# Reshaping a nanobody's interface with a Nitrososphaerota toxin

The target is a cytotoxic translational repressor from a Nitrososphaerota toxin-antitoxin system, possibly a single domain of it. The binder is a 113-residue nanobody, numbered sequentially rather than by an antibody scheme.

Target: MWEFDRKSKFKKQYKLLGSVRQERVKKALIQLAYSDRPESLGVYKSSMEVYAYELGHDDRMIYRVDYDKHTIELIRVGEITK

Starting design: EVQLVESGGGVVQPGGSLRLSCVASRITSSLDYMAWYRQTPGNQRDWLATIVKDGSTYYADSVKGRFTVSRDNAKNTVYLQMNSLRPEDTALYYCRDQILGYWGQGTLVTVSS

Co-folded model of the target and the binder:
Amino acid sequence: MWEFDRKSKFKKQYKLLGSVRQERVKKALIQLAYSDRPESLGVYKSSMEVYAYELGHDDRMIYRVDYDKHTIELIRVGEITK
Amino acid sequence: EVQLVESGGGVVQPGGSLRLSCVASRITSSLDYMAWYRQTPGNQRDWLATIVKDGSTYYADSVKGRFTVSRDNAKNTVYLQMNSLRPEDTALYYCRDQILGYWGQGTLVTVSS
């Protein structure tokens, strides 16, 4: 099971989502936490060196995986801008 | 905000049982993704068990078969049933909201002869 490091921006943005969008985030968190390779669930963004979990409806959750600490850093969530 | 309050800790002999409770005291709290952790002095908190919205449960290998996590949504309560307790289960036990990471204050379990 992977631990989360929930950044303040992630928490703020999660709280602003409506319940349907929050439900997609909850399902994504569970899949990440119990995956052997959480980075495989996302798309790599080389410019920012992060992974994007595609939530559907133009929503994404941005995260990193730290194997040394066995921790997933949850950076932000919401609609991807241009 | 959510407030989590654990209870049911105490002193028990090896081989005994305890049931811990975690009550969410704010109406805005959700029991959709809840976990139990424990901590011994000088160590980080260890994950034990998780219960999710659909009722699925997950367990650390160290407690699988001995501990059972459950939920009563009408009472806003998550439970940890602990059976076959061992001295190494002695710890401060916490419940946690896994979505935003809020912790309870903890309840002490001591397993001693």
């Amino acid at each position: 099971m992977w631990e989360f490091d929930r950044k303040s921006k992630f928490k703020k943005q999660y709280k602003l989502l409506g319940s349907v969008r929050q439900e997609r985030v909850k399902k994504a968190l569970i899949q990440l936490a119990y995956s052997d390779r959480p980075e495989s669930l996302g798309v790599y963004k080389s410019s920012m060196e992060v992974y994007a979990y595609e939530l559907g409806h133009d929503d994404r959750m941005i995260y990193r995986v730290d194997y040394d600490k066995h921790t997933i850093e949850l950076i932000r969530v919401g609609e991807i801008t241009k | 905000e959510v407030q989590l309050v654990e209870s049911g800790g105490g002193v028990v002999q090896p081989g005994g049982s305890l049931r811990l409770s975690c009550v969410a005291s704010r109406i805005t709290s959700s029991l959709d993704y809840m976990a139990w952790y424990r901590q011994t002095p000088g160590n980080q908190r260890d994950w034990l068990a998780t219960i999710v919205k659909d009722g699925s449960t997950y367990y650390a290998d160290s407690v699988k078969g001995r501990f059972t996590v459950s939920r009563d949504n009408a009472k806003n309560t998550v439970y940890l049933q602990m059976n076959s307790l061992r001295p190494e289960d002695t710890a401060l036990y916490y419940c946690r909201d896994q979505i935003l990471g809020y912790w309870g204050q903890g309840t002490l379990v001591t397993v001693s002869s």

The nanobody's CDR1 and CDR2 loops lie against a helical face, with Tyr33 and Val52 meeting target Ile30, and Thr50 and Tyr58 meeting target Tyr34. In CDR3, Ile99 and Leu100 flank target Tyr14, while the backbone hydrogen-bonds to target Arg6. Binder Asp32, Lys53 and Arg96 form salt bridges with target Lys26, Glu23 and Glu3, respectively.

Each trial mutates the parent sequence, meaning the best design so far, and is compared with it. All structures and binding effects here, however plausible, are computed rather than measured.

## The CDR3 loop

Is it true that L100A would leave binding unaffected?

Prediction: No, binding drops sharply. Binder Leu100 nestles among target Lys11, Tyr14 and Lys15, and the alanine variant finds no reliable docking position. A methyl group is probably too short to cover the tyrosine ring and the greasy lysine stems.

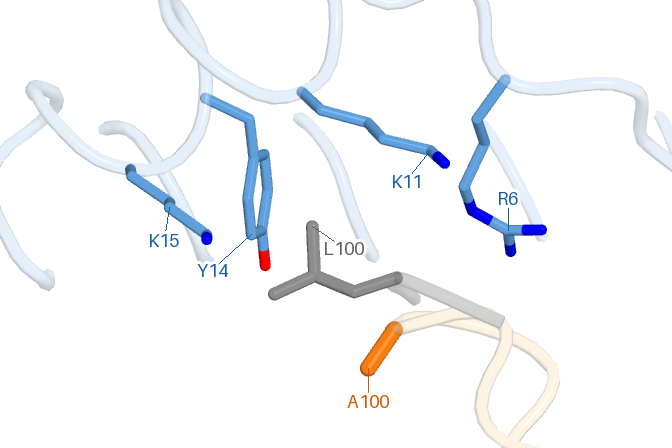
L100A beside target Arg6, Lys11, Tyr14 and Lys15, with the old side chain gray, the new one orange and target residues blue. Only one of the repeated predictions is pictured each time, with dashes for its possible hydrogen bonds; some don't hold up in repeat predictions, and the text doesn't count them.

What is the verdict on G101W?

Prediction: Strongly detrimental. Binder Gly101 only grazes target Arg6, yet tryptophan there leaves the complex without a dependable arrangement. The large ring may crowd the interface or distort CDR3.

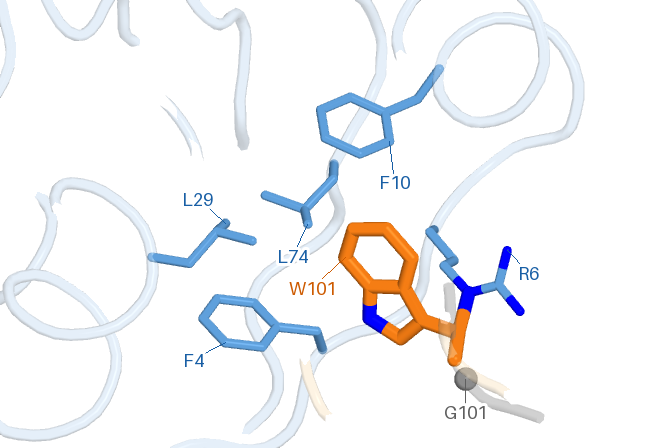
G101W with target Phe4, Arg6, Phe10, Leu29 and Leu74.

## The helical face and the loops around it

How does D32Q/Y58M affect the bound state?

Prediction: It is greatly destabilised. The pair removes the charge that binder Asp32 offers target Lys26 and the ring that Tyr58 rests against target Tyr34. No convincing complex emerges, and either mutation could be responsible.

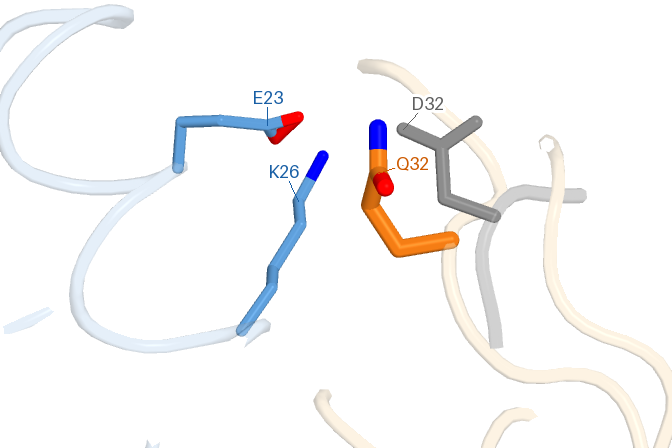
D32Q near target Glu23 and Lys26, with the variant laid onto the parent's pose.

Does V52I weaken or strengthen the binder's grip?

Prediction: Neither, it is essentially unchanged. Isoleucine touches target Ile30 just as valine does, and binder Lys53 now leans on target Glu23. This CDR2 spot seems to tolerate an extra carbon without profiting, so valine stays.

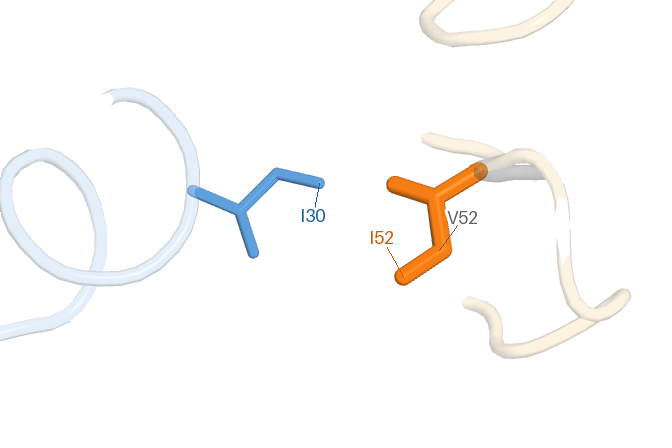
V52I next to target Ile30.

Is the G101S variant worse at binding than the parent sequence?

Prediction: Yes, far worse. Glycine's faint contact with target Arg6 gives way to an uncertain binding mode. Since even a small side chain fares badly, CDR3 may need glycine's backbone freedom or its lack of bulk.

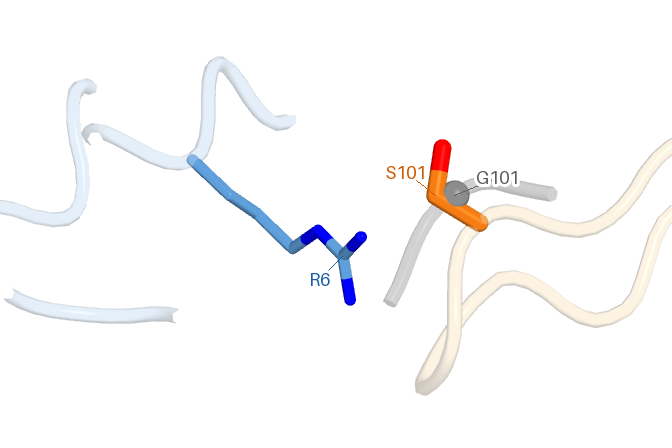
G101S next to target Arg6.

Does Y33W/Y102L bind less well than the parent sequence?

Prediction: Yes, much less well. Tryptophan keeps target Leu29 and Ile30, adds Phe4 and Ala33, and hydrogen-bonds to Tyr34. Leucine, however, gives up binder Tyr102's light touch on target Lys15. The Lys53 salt bridge, Ile99's backbone bond to target Arg6 and Leu100's contact with target Lys11 also vanish, suggesting that the binder shifts.

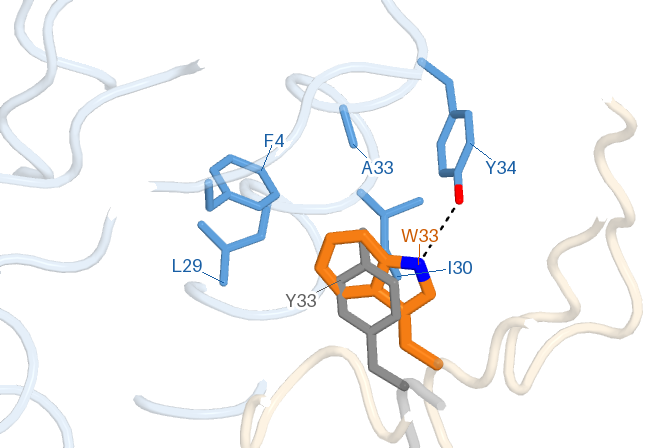
Y33W among target Phe4, Leu29, Ile30, Ala33 and Tyr34.

Would I99E/L100W leave binding unaffected?

Prediction: No, binding falls steeply. Binder Ile99 lies against target Tyr14 and Lys26, beside Leu100, and the variant has no trustworthy placement. A charge in this greasy patch, an oversized neighbouring ring, or both could explain it.

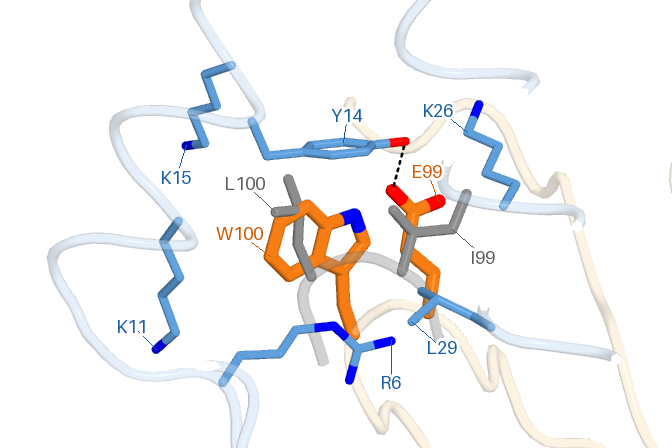
I99E/L100W with target Arg6, Lys11, Tyr14, Lys15, Lys26 and Leu29.

## Beside target Tyr34 and Tyr14

And the verdict on Y58F/L100F?

Prediction: Highly detrimental. Binder Phe58 still meets target Tyr34, and Phe100 keeps all of leucine's partners. The contacts do not explain the loss.

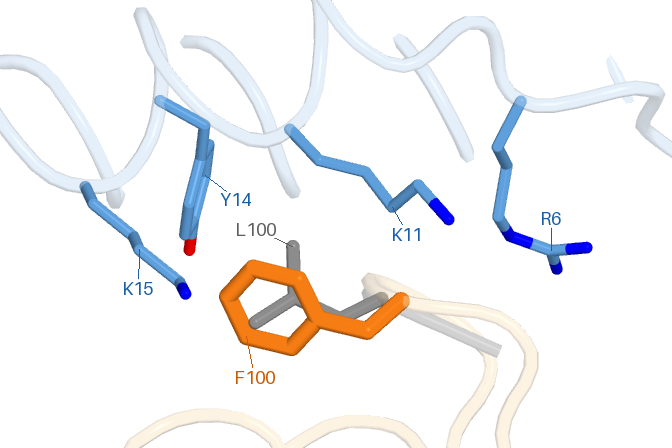
L100F beside target Arg6, Lys11, Tyr14 and Lys15.

How would you characterise the impact of Y58I on the bound state?

Prediction: It is strongly destabilised. Isoleucine still touches target Tyr34, so contact alone is not enough at this CDR2 position. A short, branched side chain may lack tyrosine's reach or its polar tip.

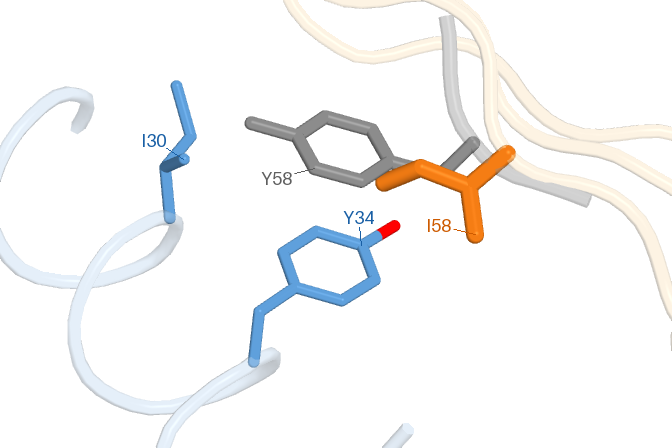
Y58I near target Ile30 and Tyr34.

Does L100Y loosen or tighten the hold on the target?

Prediction: It loosens it greatly. With tyrosine replacing the leucine against target Lys11, Tyr14 and Lys15, the binder has no well-defined seat. Together with the alanine result, this suggests a site suited to a medium, nonaromatic side chain.

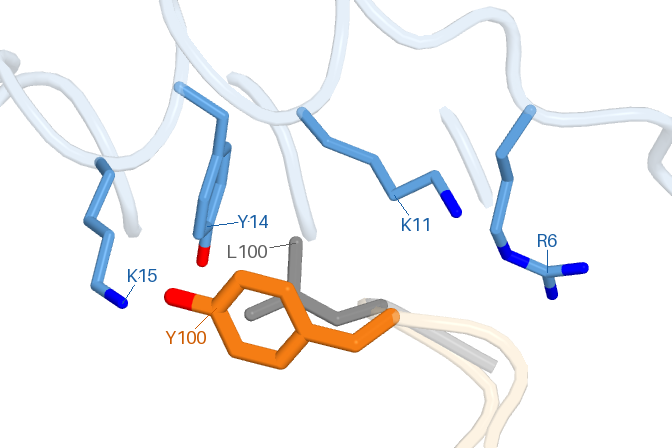
L100Y beside target Arg6, Lys11, Tyr14 and Lys15.

## Binder position 33 and the surrounding loops

Is Y33F/L100Y a worse binder than the parent sequence?

Prediction: Yes, worse. Binder Phe33 adds target Phe4 to its Leu29 and Ile30 contacts, and Gln98 gains a hydrogen bond to target Arg6, but Tyr100 misses target Lys11. The penalty is milder than for L100Y alone, hinting that Y33F helps.

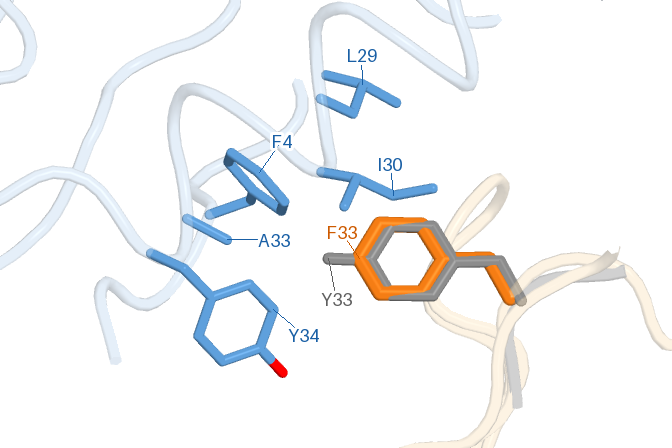
Y33F among target Phe4, Leu29, Ile30, Ala33 and Tyr34.

Does Y33F/Q98M bind less well than the parent sequence?

Prediction: No, it binds better. Without the hydroxyl, binder Phe33 reaches target Phe4 and Tyr34 as well as Leu29 and Ile30. Met98 keeps the backbone bond to target Arg6 and adds contact with target Met1, while Ile99 picks up target Leu29. Both mutations put nonpolar groups against nonpolar surface, which plausibly explains the gain, though their shares are unknown. Both enter the parent sequence.

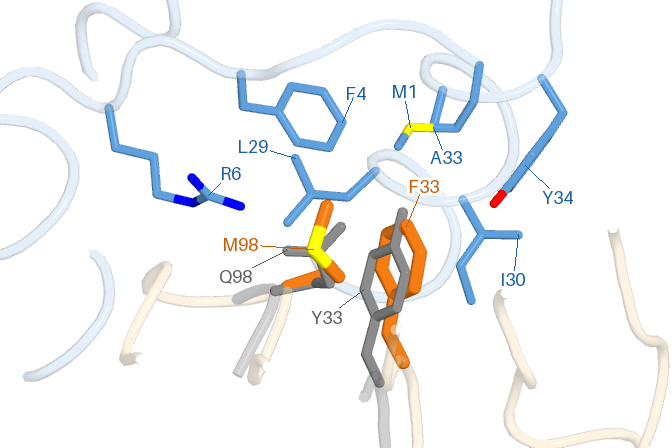
Y33F/Q98M with target Met1, Phe4, Arg6, Leu29, Ile30, Ala33 and Tyr34.

Is it true that Y58H/I99T would make no difference to binding?

Prediction: No, binding drops. Histidine stays against target Tyr34, but binder Phe33 loses that contact. Threonine retains the backbone bond to target Arg6 yet falls short of target Leu29. Thinner hydrophobic contact may contribute, although neither mutation is isolated.

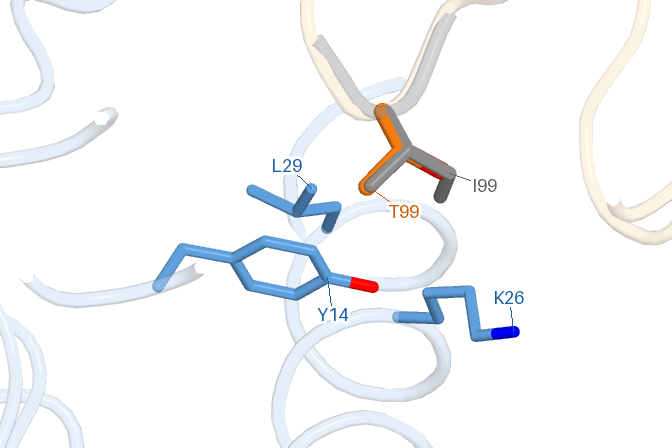
I99T near target Tyr14, Lys26 and Leu29.

What is the verdict on K53R/L100Y?

Prediction: Severely detrimental. Arginine preserves the salt bridge to target Glu23 and also lies against it. Tyr100 again misses target Lys11, and binder Phe33, Met98 and Ile99 lose target Tyr34, Met1 and Leu29, respectively. L100Y is the likelier cause, given its result alone.

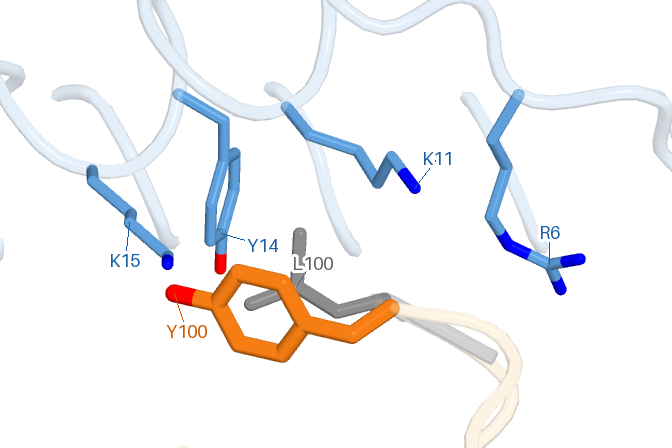
L100Y with target Arg6, Lys11, Tyr14 and Lys15.

What does F33W do to the bound state?

Prediction: It destabilises it greatly. Tryptophan keeps phenylalanine's partners, adds target Ala33 and hydrogen-bonds to target Tyr34. Meanwhile, binder Ile99 leaves target Leu29, and Tyr102 loses a hydrogen bond to target Lys15. The bigger ring seems to gain its contacts at CDR3's expense.

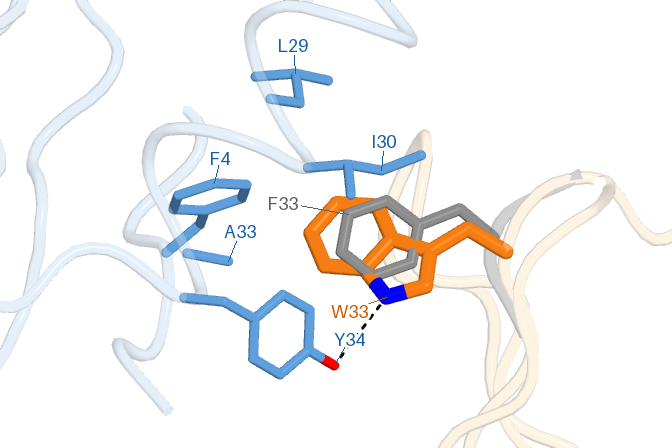
F33W among target Phe4, Leu29, Ile30, Ala33 and Tyr34.

Does F33A/T50Y weaken or strengthen the grip?

Prediction: It weakens it drastically. Alanine strips the ring from the hydrophobic patch around target Ile30, while bulky tyrosine replaces the threonine that hydrogen-bonds to target Tyr34. No credible docking results, perhaps because of a cavity, crowding or both.

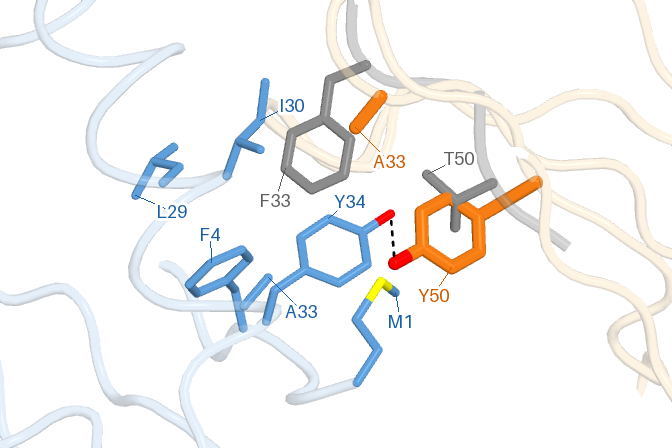
F33A/T50Y with target Met1, Phe4, Leu29, Ile30, Ala33 and Tyr34.

## Around target Tyr34 and Met1

Is the Y58R variant worse at binding than the parent sequence?

Prediction: No, it is better. Arginine rests against target Tyr34, as tyrosine does, and also hydrogen-bonds to its backbone. A long stem with a hydrogen-donating tip seems well suited to doing both. Binder Phe33 trades target Phe4 and Leu29 for Ala33, while Val52 gains contact with target Tyr34 and Trp47 loses it. Y58R joins the parent sequence.

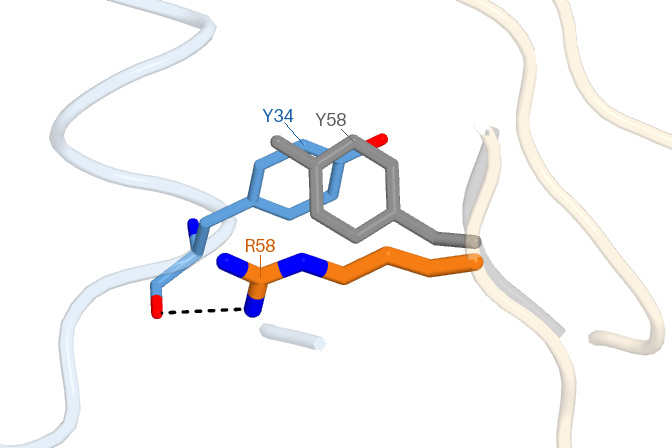
Y58R next to target Tyr34.

With Arg58 in place, does F33W bind less well than the parent sequence?

Prediction: Yes, less well. Tryptophan regains target Phe4 and Leu29, but Arg58's backbone bond to target Tyr34 disappears, along with Val52's contact there and Met98's with target Met1. Again, the larger ring appears to displace other binder residues.

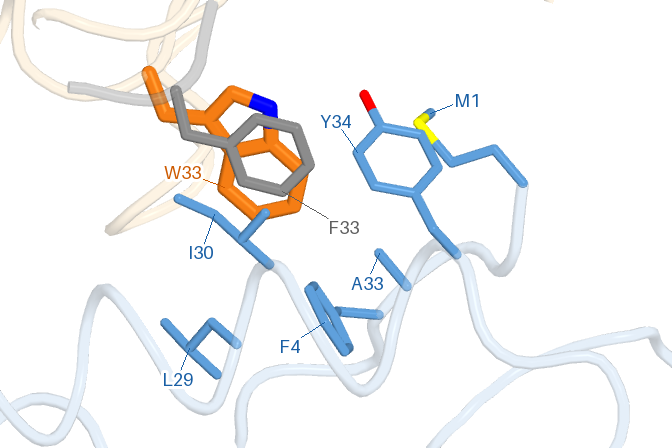
F33W with target Met1, Phe4, Leu29, Ile30, Ala33 and Tyr34.

Would M98D leave binding unaffected?

Prediction: No, binding drops heavily. Methionine touches target Met1 and bonds to target Arg6 through its backbone, whereas the aspartate variant cannot be placed with confidence. Glutamine and methionine are both longer and uncharged, so a short, negative side chain may be the problem.

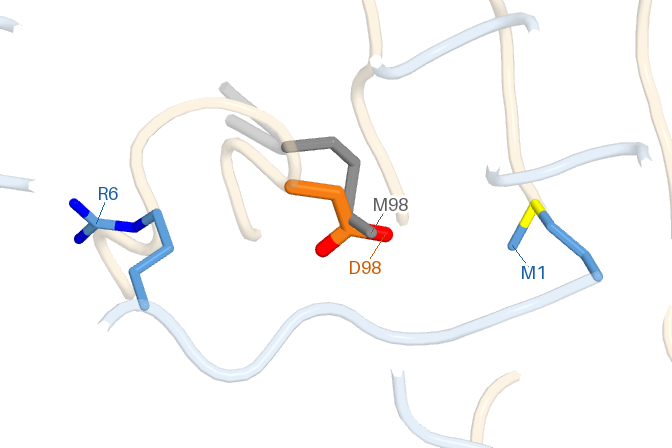
M98D near target Met1 and Arg6.

## What this target wants

The best design carries Y33F/Y58R/Q98M. It has a confidently modelled interface and is predicted to bind far better than the starting design.

Final design: EVQLVESGGGVVQPGGSLRLSCVASRITSSLDFMAWYRQTPGNQRDWLATIVKDGSTRYADSVKGRFTVSRDNAKNTVYLQMNSLRPEDTALYYCRDMILGYWGQGTLVTVSS

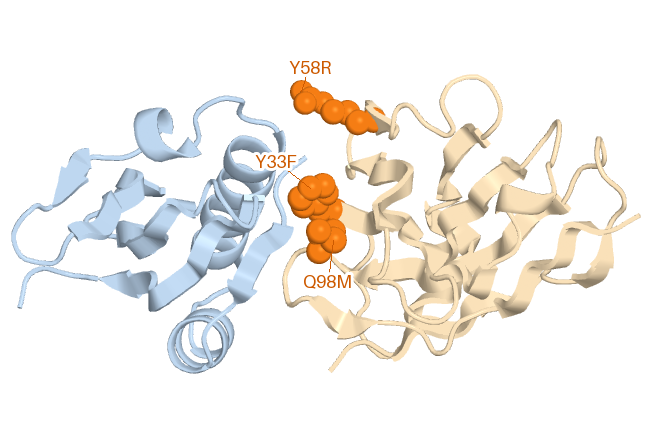
The final complex, with the target pale blue, the binder pale orange and side chains that differ from the start as orange spheres.

On the helical face, the predictions favor phenylalanine at binder position 33 against target Ile30, Ala33 and Tyr34, valine or isoleucine at 52, and arginine at 58 to reach target Tyr34's backbone. In CDR3, they favor uncharged Met98 beside target Met1, hydrophobic Ile99 and Leu100 around target Tyr14, and glycine at 101. The best design also keeps its backbone bonds to target Arg6, Thr50's bond to target Tyr34, and the salt bridges from Asp32 and Arg96, though no trial isolates their value.

The predictions argue against tryptophan at 33, isoleucine at 58, aspartate at 98, alanine or aromatic rings at 100, and replacing Gly101. They favor side chains that fit while preserving their neighbours' contacts over those that simply touch more of the target.